The target is a head-tail joining protein from a viral metagenome.

Target sequence: MSEPAVLELELPLERFNMVAAGLQFVIGRPDTEEWLYLLWDKHFDEVLCRCGDMTARVKCVRVFYDDHIKLNKWRIELGKVIATENWGEANPVDIILESTVLG

Starting binder sequence: NNKRKFSDKELEEKIDTAELMEALMIAVLMAIAKAERQIKDPKTSKERRRKAKKAKKRLKLLYLAYKMKRDRILEELANN

The predicted pose of the binder on its target:
């Protein structure tokens, strides 16, 4: 078995938490030279999301270019969260519910 | 250019924020579903049920707030 092909992404904390919680299913990126270079004609098995020392390894369902939308034409579809490292944040659903019930 | 468009980095940040709002909208819907289960559960105390009903009303407002922020960002991106 060979190494999986991995797309690495740095995310702000709030985005990372949603990915790690399995609540983010698509990451969009703009149609720029940088993203064309990184994504064009590439295959990825996984997306490795990073925020500081935290990581979330997520199944990459597909990467595709969507001509039907005006912006963020690159679509990175995420599947199951495979593993996280150093992630100790509470589940966002529970945070939201607790803040509205108890506040 | 008489009007400057967003830089590539600014576009990424706005896209990330809009997508965060979408994920938060989903999380709020899941929180609403949890509150509804508490309301319907006959084992839920009267006070707990009252709090769950109040939370559900607040969660609906929160959903709309996230939607409005997402829609504003999408409009800004469309006008780029």
């Amino acid at each position: 078995m060979s190494e999986p092909a991995v797309l690495e992404l740095e995310l702000p904390l709030e985005r990372f938490n949603m990915v790690a919680a399995g609540l983010q299913f698509v990451i969009g990126r703009p149609d720029t030279e940088e993203w064309l270079y990184l994504l064009w004609d590439k295959h990825f098995d996984e997306v490795l999301c990073r925020c500081g020392d935290m990581t979330a390894r997520v199944k990459c369902v597909r990467v595709f270019y969507d001509d039907h939308i005006k912006l963020n034409k690159w679509r990175i579809e995420l599947g199951k969260v495979i593993a996280t490292e150093n992630w100790g944040e509470a589940n966002p659903v529970d945070i939201i519910l607790e803040s509205t019930v108890l506040g | 250019n008489n009007k400057r468009k967003f830089s590539d980095k600014e576009l990424e940040e706005k896209i990330d924020t809009a997508e965060l709002m979408e994920a938060l909208m989903i999380a709020v819907l899941m929180a609403i579903a949890k509150a509804e289960r508490q309301i319907k559960d006959p084992k839920t105390s009267k006070e707990r049920r009252r709090k769950a009903k109040k939370a559900k009303k607040r969660l609906k407002l929160l959903y709309l707030a996230y939607k409005m922020k997402r829609d504003r960002i999408l409009e800004e991106l469309a006008n780029n």

All structures and binding effects described here were predicted by computation, and none was measured.

## Variant 1: E19D, A78K

In the binder's first helix, E19 formed salt bridges with target R15 and R75, lay against I27, and hydrogen-bonded to N72 and the G28 backbone. A78, in the second helix, made a backbone hydrogen bond to target K70.

The pair ranked higher than the start and became the working design. D19 gave up the salt bridges, kept the G28 bond and added a backbone hydrogen bond to target Q24, while K78 only grazed target K70 and L71. The shorter acid may fit better against the target's strand, though neither edit was tested alone here.

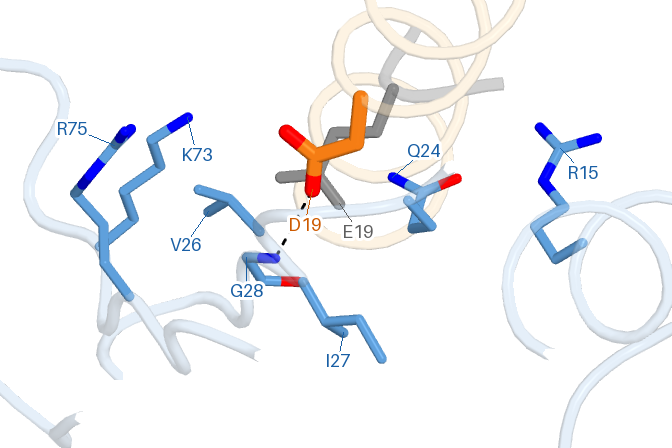
E19D, with the old side chain gray, the new one orange, and target residues, including R15, Q24, G28 and R75, blue. Throughout, dashed lines are the polar contacts of just the one model drawn; the discussion ignores those that don't recur across predictions.

## Variant 2: F6L, S7T, A52L

Binder loop residues F6 and S7 had no lasting contact with the target, nor did A52 in the second helix.

The predicted gain was large, and all three edits joined the working design. L52 lightly brushed target L97 and V101, and binder R48 gained a salt bridge to target E98. Leucine may help seat the second helix against this hydrophobic patch, but its share cannot be separated from that of the loop edits.

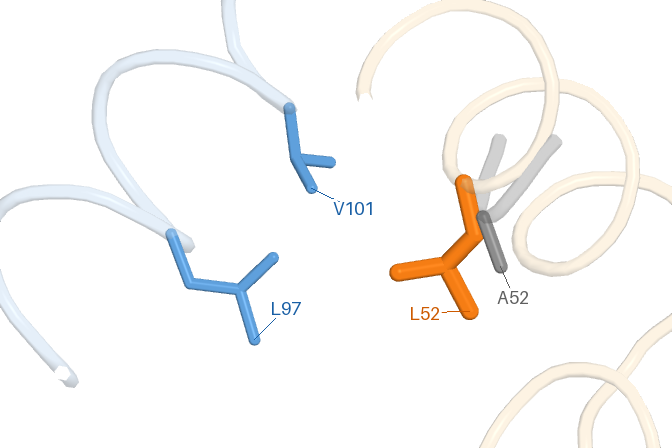
A52L beside target L97 and V101.

## Variant 3: K69D, R72K

Both edits fell in the binder's second helix, at positions without a steady target partner.

Predicted binding was essentially unchanged, and the working design stayed as it was. Neither new side chain engaged the target, which probably explains why even a charge reversal was tolerated.

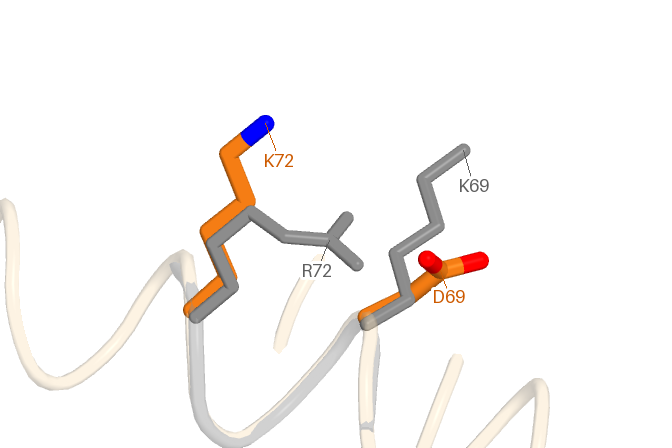
K69D and R72K, with no target residue near enough to draw.

## Variant 4: D16W, D19E

Binder D16 formed a salt bridge with target R29, while D19, a helical turn along, hydrogen-bonded to target Q24 and G28.

This variant ranked far lower and was dropped. W16 lay against target E14 and R15, and E19 traded the hydrogen bonds for salt bridges to R15 and R75. Binder E12 also let go of target R29. Stripping that arginine of its acidic partners was plausibly costly, as was undoing the earlier edit at position 19.

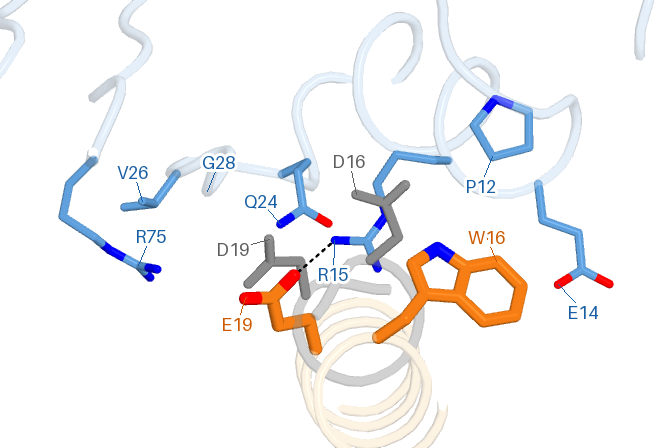
D16W and D19E among target residues including E14, R15, Q24, G28 and R75.

## Variant 5: E12I, D19Q, I26M

Binder E12 rested on target R29 and P30 and paired with the arginine's charge. D19 bonded to target Q24 and G28, and I26 sat against target F25.

Together the edits were predicted to diminish binding sharply, and none was kept. I12 retained only P30. Q19 held the G28 bond and reached target R15 and I27 but lost Q24, while M26 still met F25. The missing R29 salt bridge and Q24 bond seem the likeliest causes.

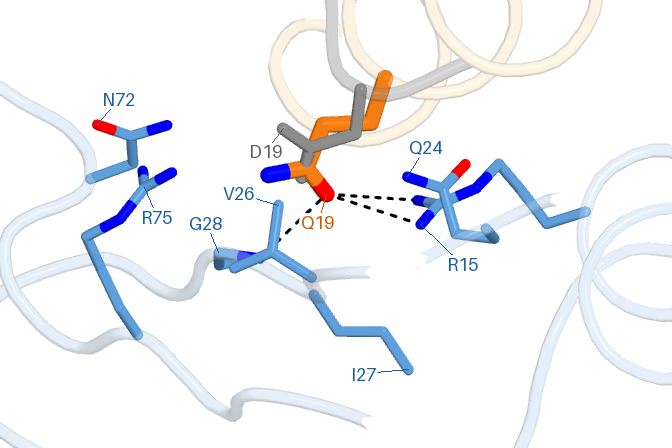
D19Q with nearby target residues, including R15, Q24, I27 and G28.

## Variant 6: T17R, A18L, A35V

These first-helix positions were peripheral: T17 skimmed target R15, A35 skimmed target L97, and A18 had no regular partner.

The result was a predicted loss, so the edits were discarded. R17 found no stable contact, and L18 and V35 only brushed target N72 and L97, respectively. In the second helix, binder R48 and K51 parted from target E98 and V101, suggesting that the added bulk shifted the binder without supplying useful packing.

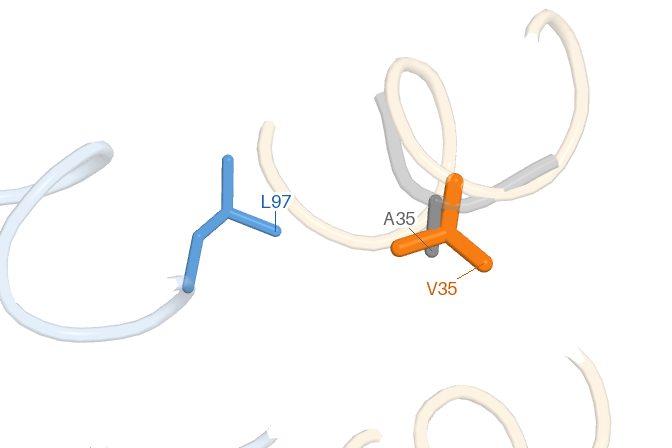
A35V next to target L97.

## Variant 7: L24F, R58K, L74M

Binder L24 leaned on target M18, and L74 grazed target L71. R58 lay against target T100 and hydrogen-bonded to the backbones of T100 and G103.

The variant ranked about level with the working design and was not adopted. F24 spread across target E14, M18 and I96, K58 kept the T100 packing without the hydrogen bonds, and M74 made no steady contact. Broader aromatic packing may have offset the lost bonds, or each change may simply have mattered little.

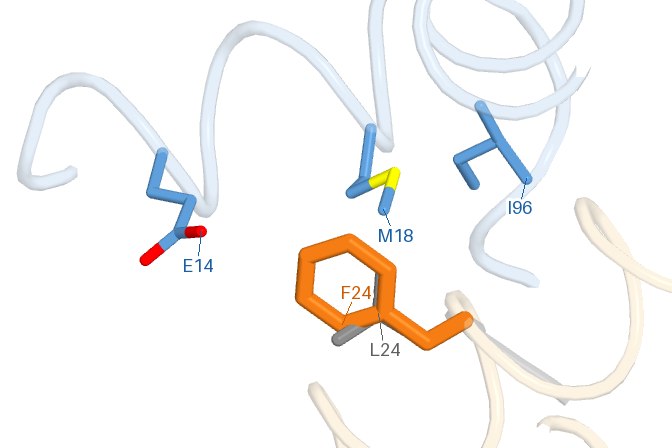
L24F with target E14, M18 and I96.

## Variant 8: E12K, I15A, K78Y

Binder E12, salt-bridged to target R29, joined I15 in covering the target's G28 to P30 stretch. K78 rested on target I69.

A large predicted loss followed, and the working design stood. K12 had no lasting contact, A15 made just a backbone hydrogen bond to target N72, and Y78 lay on target K70. Lysine was probably repelled by R29, and alanine was likely too small to cover G28 and P30. Either could have loosened this end of the helix.

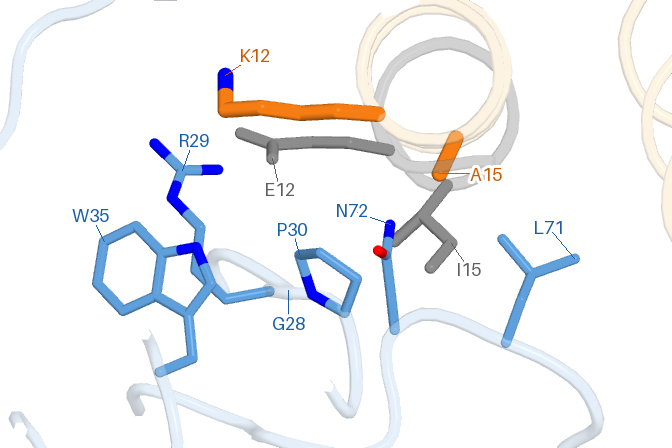
E12K and I15A near target residues including G28, R29, P30 and N72.

## Variant 9: E12W, D19E, R48Y

All three binder residues made polar contacts: E12 with target R29, D19 with target Q24 and G28, and R48 with target E98.

The combination ranked much lower and was set aside. W12 settled against target P30, L71 and N72, E19 paired with target R75, and Y48 lay on target V101. Binder I15 moved from target G28 and P30 to L71. The new aromatic packing apparently could not make up for the original charge pairs and the displaced isoleucine.

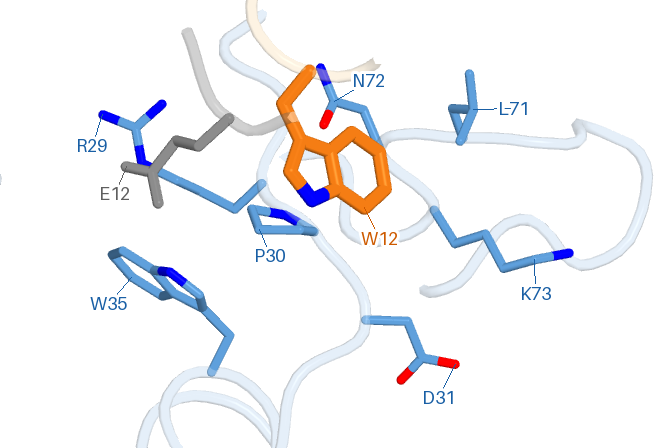
E12W amid target residues including R29, P30, L71 and N72.

## Variant 10: I73T, K78A

Near the binder's C terminus, I73 had no consistent target contact, while K78 lay against target I69.

There was no appreciable predicted change, and neither edit was retained. T73 remained unengaged, and A78 only skimmed target I69, K70 and L71. Since restoring alanine seemed to cost little, E19D was probably the more useful edit in variant 1.

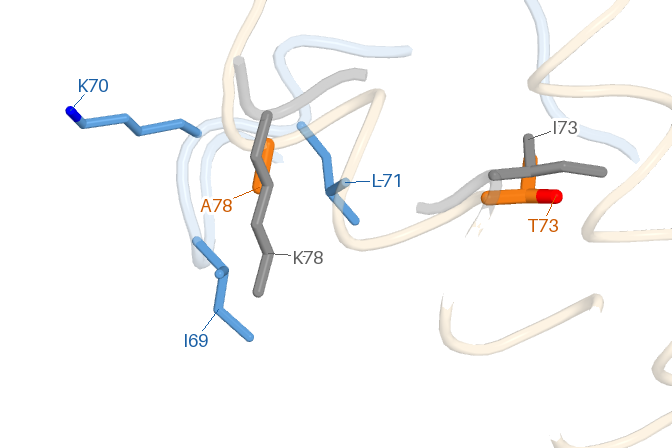
I73T and K78A with target I69, K70 and L71.

## Variant 11: L29E, R58K

Binder L29 had no steady partner on the target, whereas R58 hydrogen-bonded to the backbone at target T100 and G103.

This pair ranked about the same, leaving the working design in place. E29 stayed out of the interface, and K58 kept both the T100 packing and the G103 bond. Taken with variant 7, this suggests that either long, basic side chain can serve beside the target's C terminus.

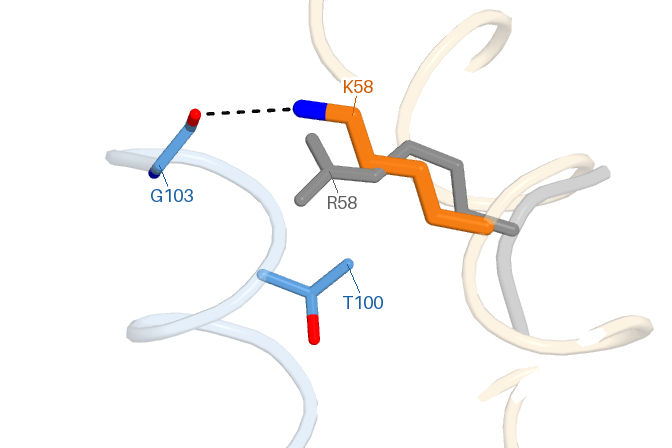
R58K alongside target T100 and G103.

## Variant 12: D8V, A27V, K34N

Binder D8 sat against target T32, and A27 lightly touched target M18, L23, V93 and I96. K34 formed a salt bridge with target D94 and lay along L97.

The edits were predicted to diminish binding greatly and were not carried forward. V8 still met T32, and V27 pressed against target M18, L23, P92 and V93, but N34 hardly reached D94 or L97. Binder E12 lost its R29 salt bridge and D19 its Q24 bond. Beyond the missing charge at position 34, valine may have propped the helix away where alanine let it sit close.

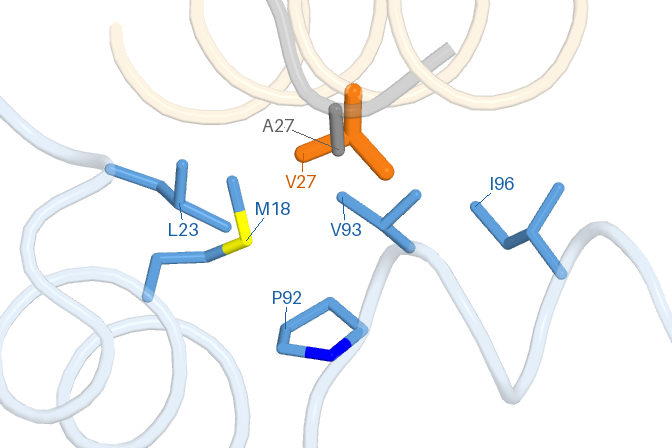
A27V with target M18, L23, P92, V93 and I96.

## Variant 13: D19V, L20K, Q38F

In the first helix, D19 hydrogen-bonded to target Q24 and G28, L20 rested on target E14 and R15, and Q38 grazed target L97.

The variant ranked far lower and was rejected. It could not be placed reliably on the target, so no new contacts explain the result. On chemical grounds, valine offers no side-chain hydrogen bond, and lysine at position 20 would bring positive charge close to target R15.

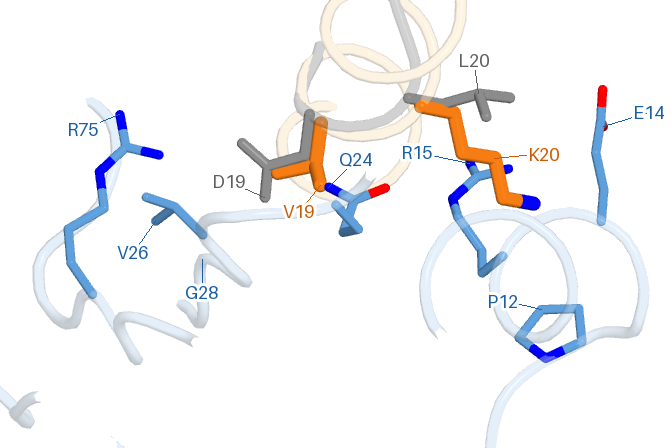
D19V and L20K laid onto the working design's pose, near target residues including E14, R15, Q24 and G28.

## Variant 14: D8R, D16N, A31L

Binder D8 contacted target T32, D16 paired with target R29, and A31 sat against target L97.

The predicted loss was large, and the edits were dropped. The modelled binding position was too uncertain to read contacts from. Removing acids may have weakened attraction to the region around R29, and leucine may have crowded L97, but both ideas are conjecture.

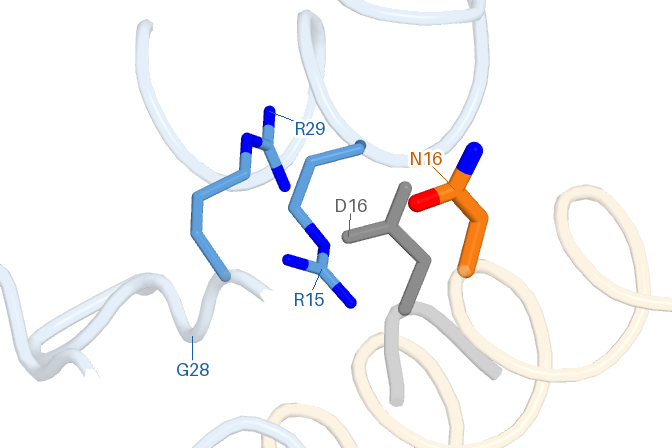
D16N with target R15, G28 and R29.

## Variant 15: D8I, R48Y

At the start of the binder's first helix, D8 lay on target T32. In the second, R48 was salt-bridged to target E98.

This pair ranked lower and was not kept. I8 scarcely reached T32, Y48 exchanged the salt bridge for packing against target V101, and binder E12 disengaged from target R29. As in variant 9, hydrophobic contact seemed a poor substitute for charge pairing.

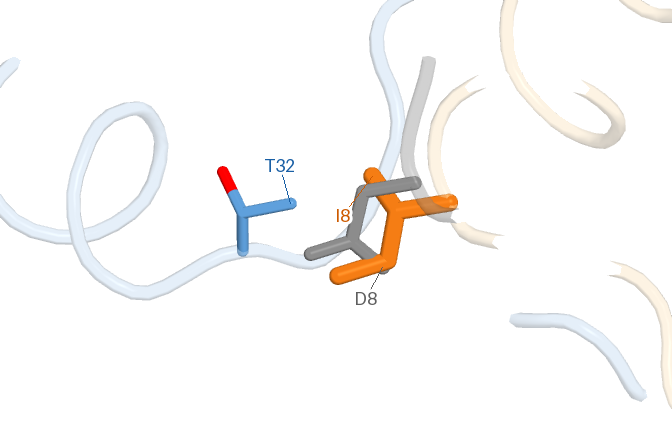
D8I beside target T32.

## Variant 16: A35L, L77F

Both binder residues made only glancing contacts, A35 with target L97 and L77 with target K70 and L71.

Enlarging them brought a large predicted loss, and the working design was unchanged. L35 now packed against L97, while F77 remained marginal. Binder R48 lost its salt bridge to target E98, and K51 and R58 lost their packing on target V101 and T100. Much of this echoed variant 6, suggesting that bulk at position 35 pushes the second helix off the target, although no variant isolated it.

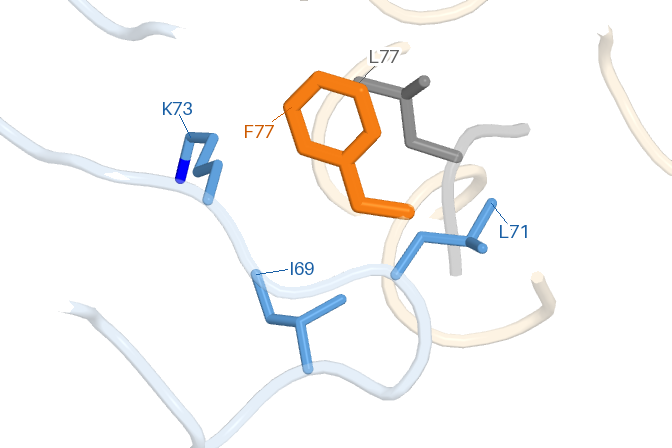
L77F with target I69, L71 and K73.

## What the predictions favor

The best design was variant 2, which carried F6L, S7T, E19D, A52L and A78K. Together these edits were predicted to boost binding greatly over the start, with a confidently modelled interface.

Final binder sequence: NNKRKLTDKELEEKIDTADLMEALMIAVLMAIAKAERQIKDPKTSKERRRKLKKAKKRLKLLYLAYKMKRDRILEELKNN

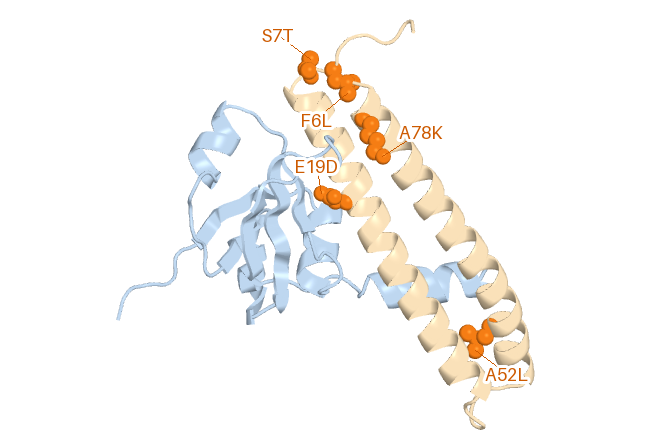
The final complex, with the target pale blue, the binder pale orange, and side chains that differ from the start as orange spheres.

The predictions favor a first helix that begins acidic, with E12 and D16 pairing with target R29 and D8 beside target T32. Hydrophobic L11 and I15 cover target P30. At binder position 19 they favor a short aspartate bonded to target Q24 and G28. Every variant that replaced E12, D16 or D19 ranked far lower, though always alongside other edits.

The middle of that helix supplies nonpolar packing: L20 against target E14 and R15, A23 and L24 on target M18, I26 on target F25, V28 on target I96, and M30 on target L23 and V93. Further along, the favored charge turns positive, with binder K34 and R48 meeting target D94 and E98. Binder K51, L52, A55 and L59 line the patch around target T100 and V101, and either arginine or lysine appears to suit position 58.

Binder positions 29, 69, 72, 73 and 78 tolerated some change without predicted benefit. The predictions argue against trading the salt bridges to target R29, D94 and E98 for hydrophobic bulk and, more tentatively, against enlarging the binder's alanines at 27, 31 and 35, whose small size probably lets both helices lie close to the target.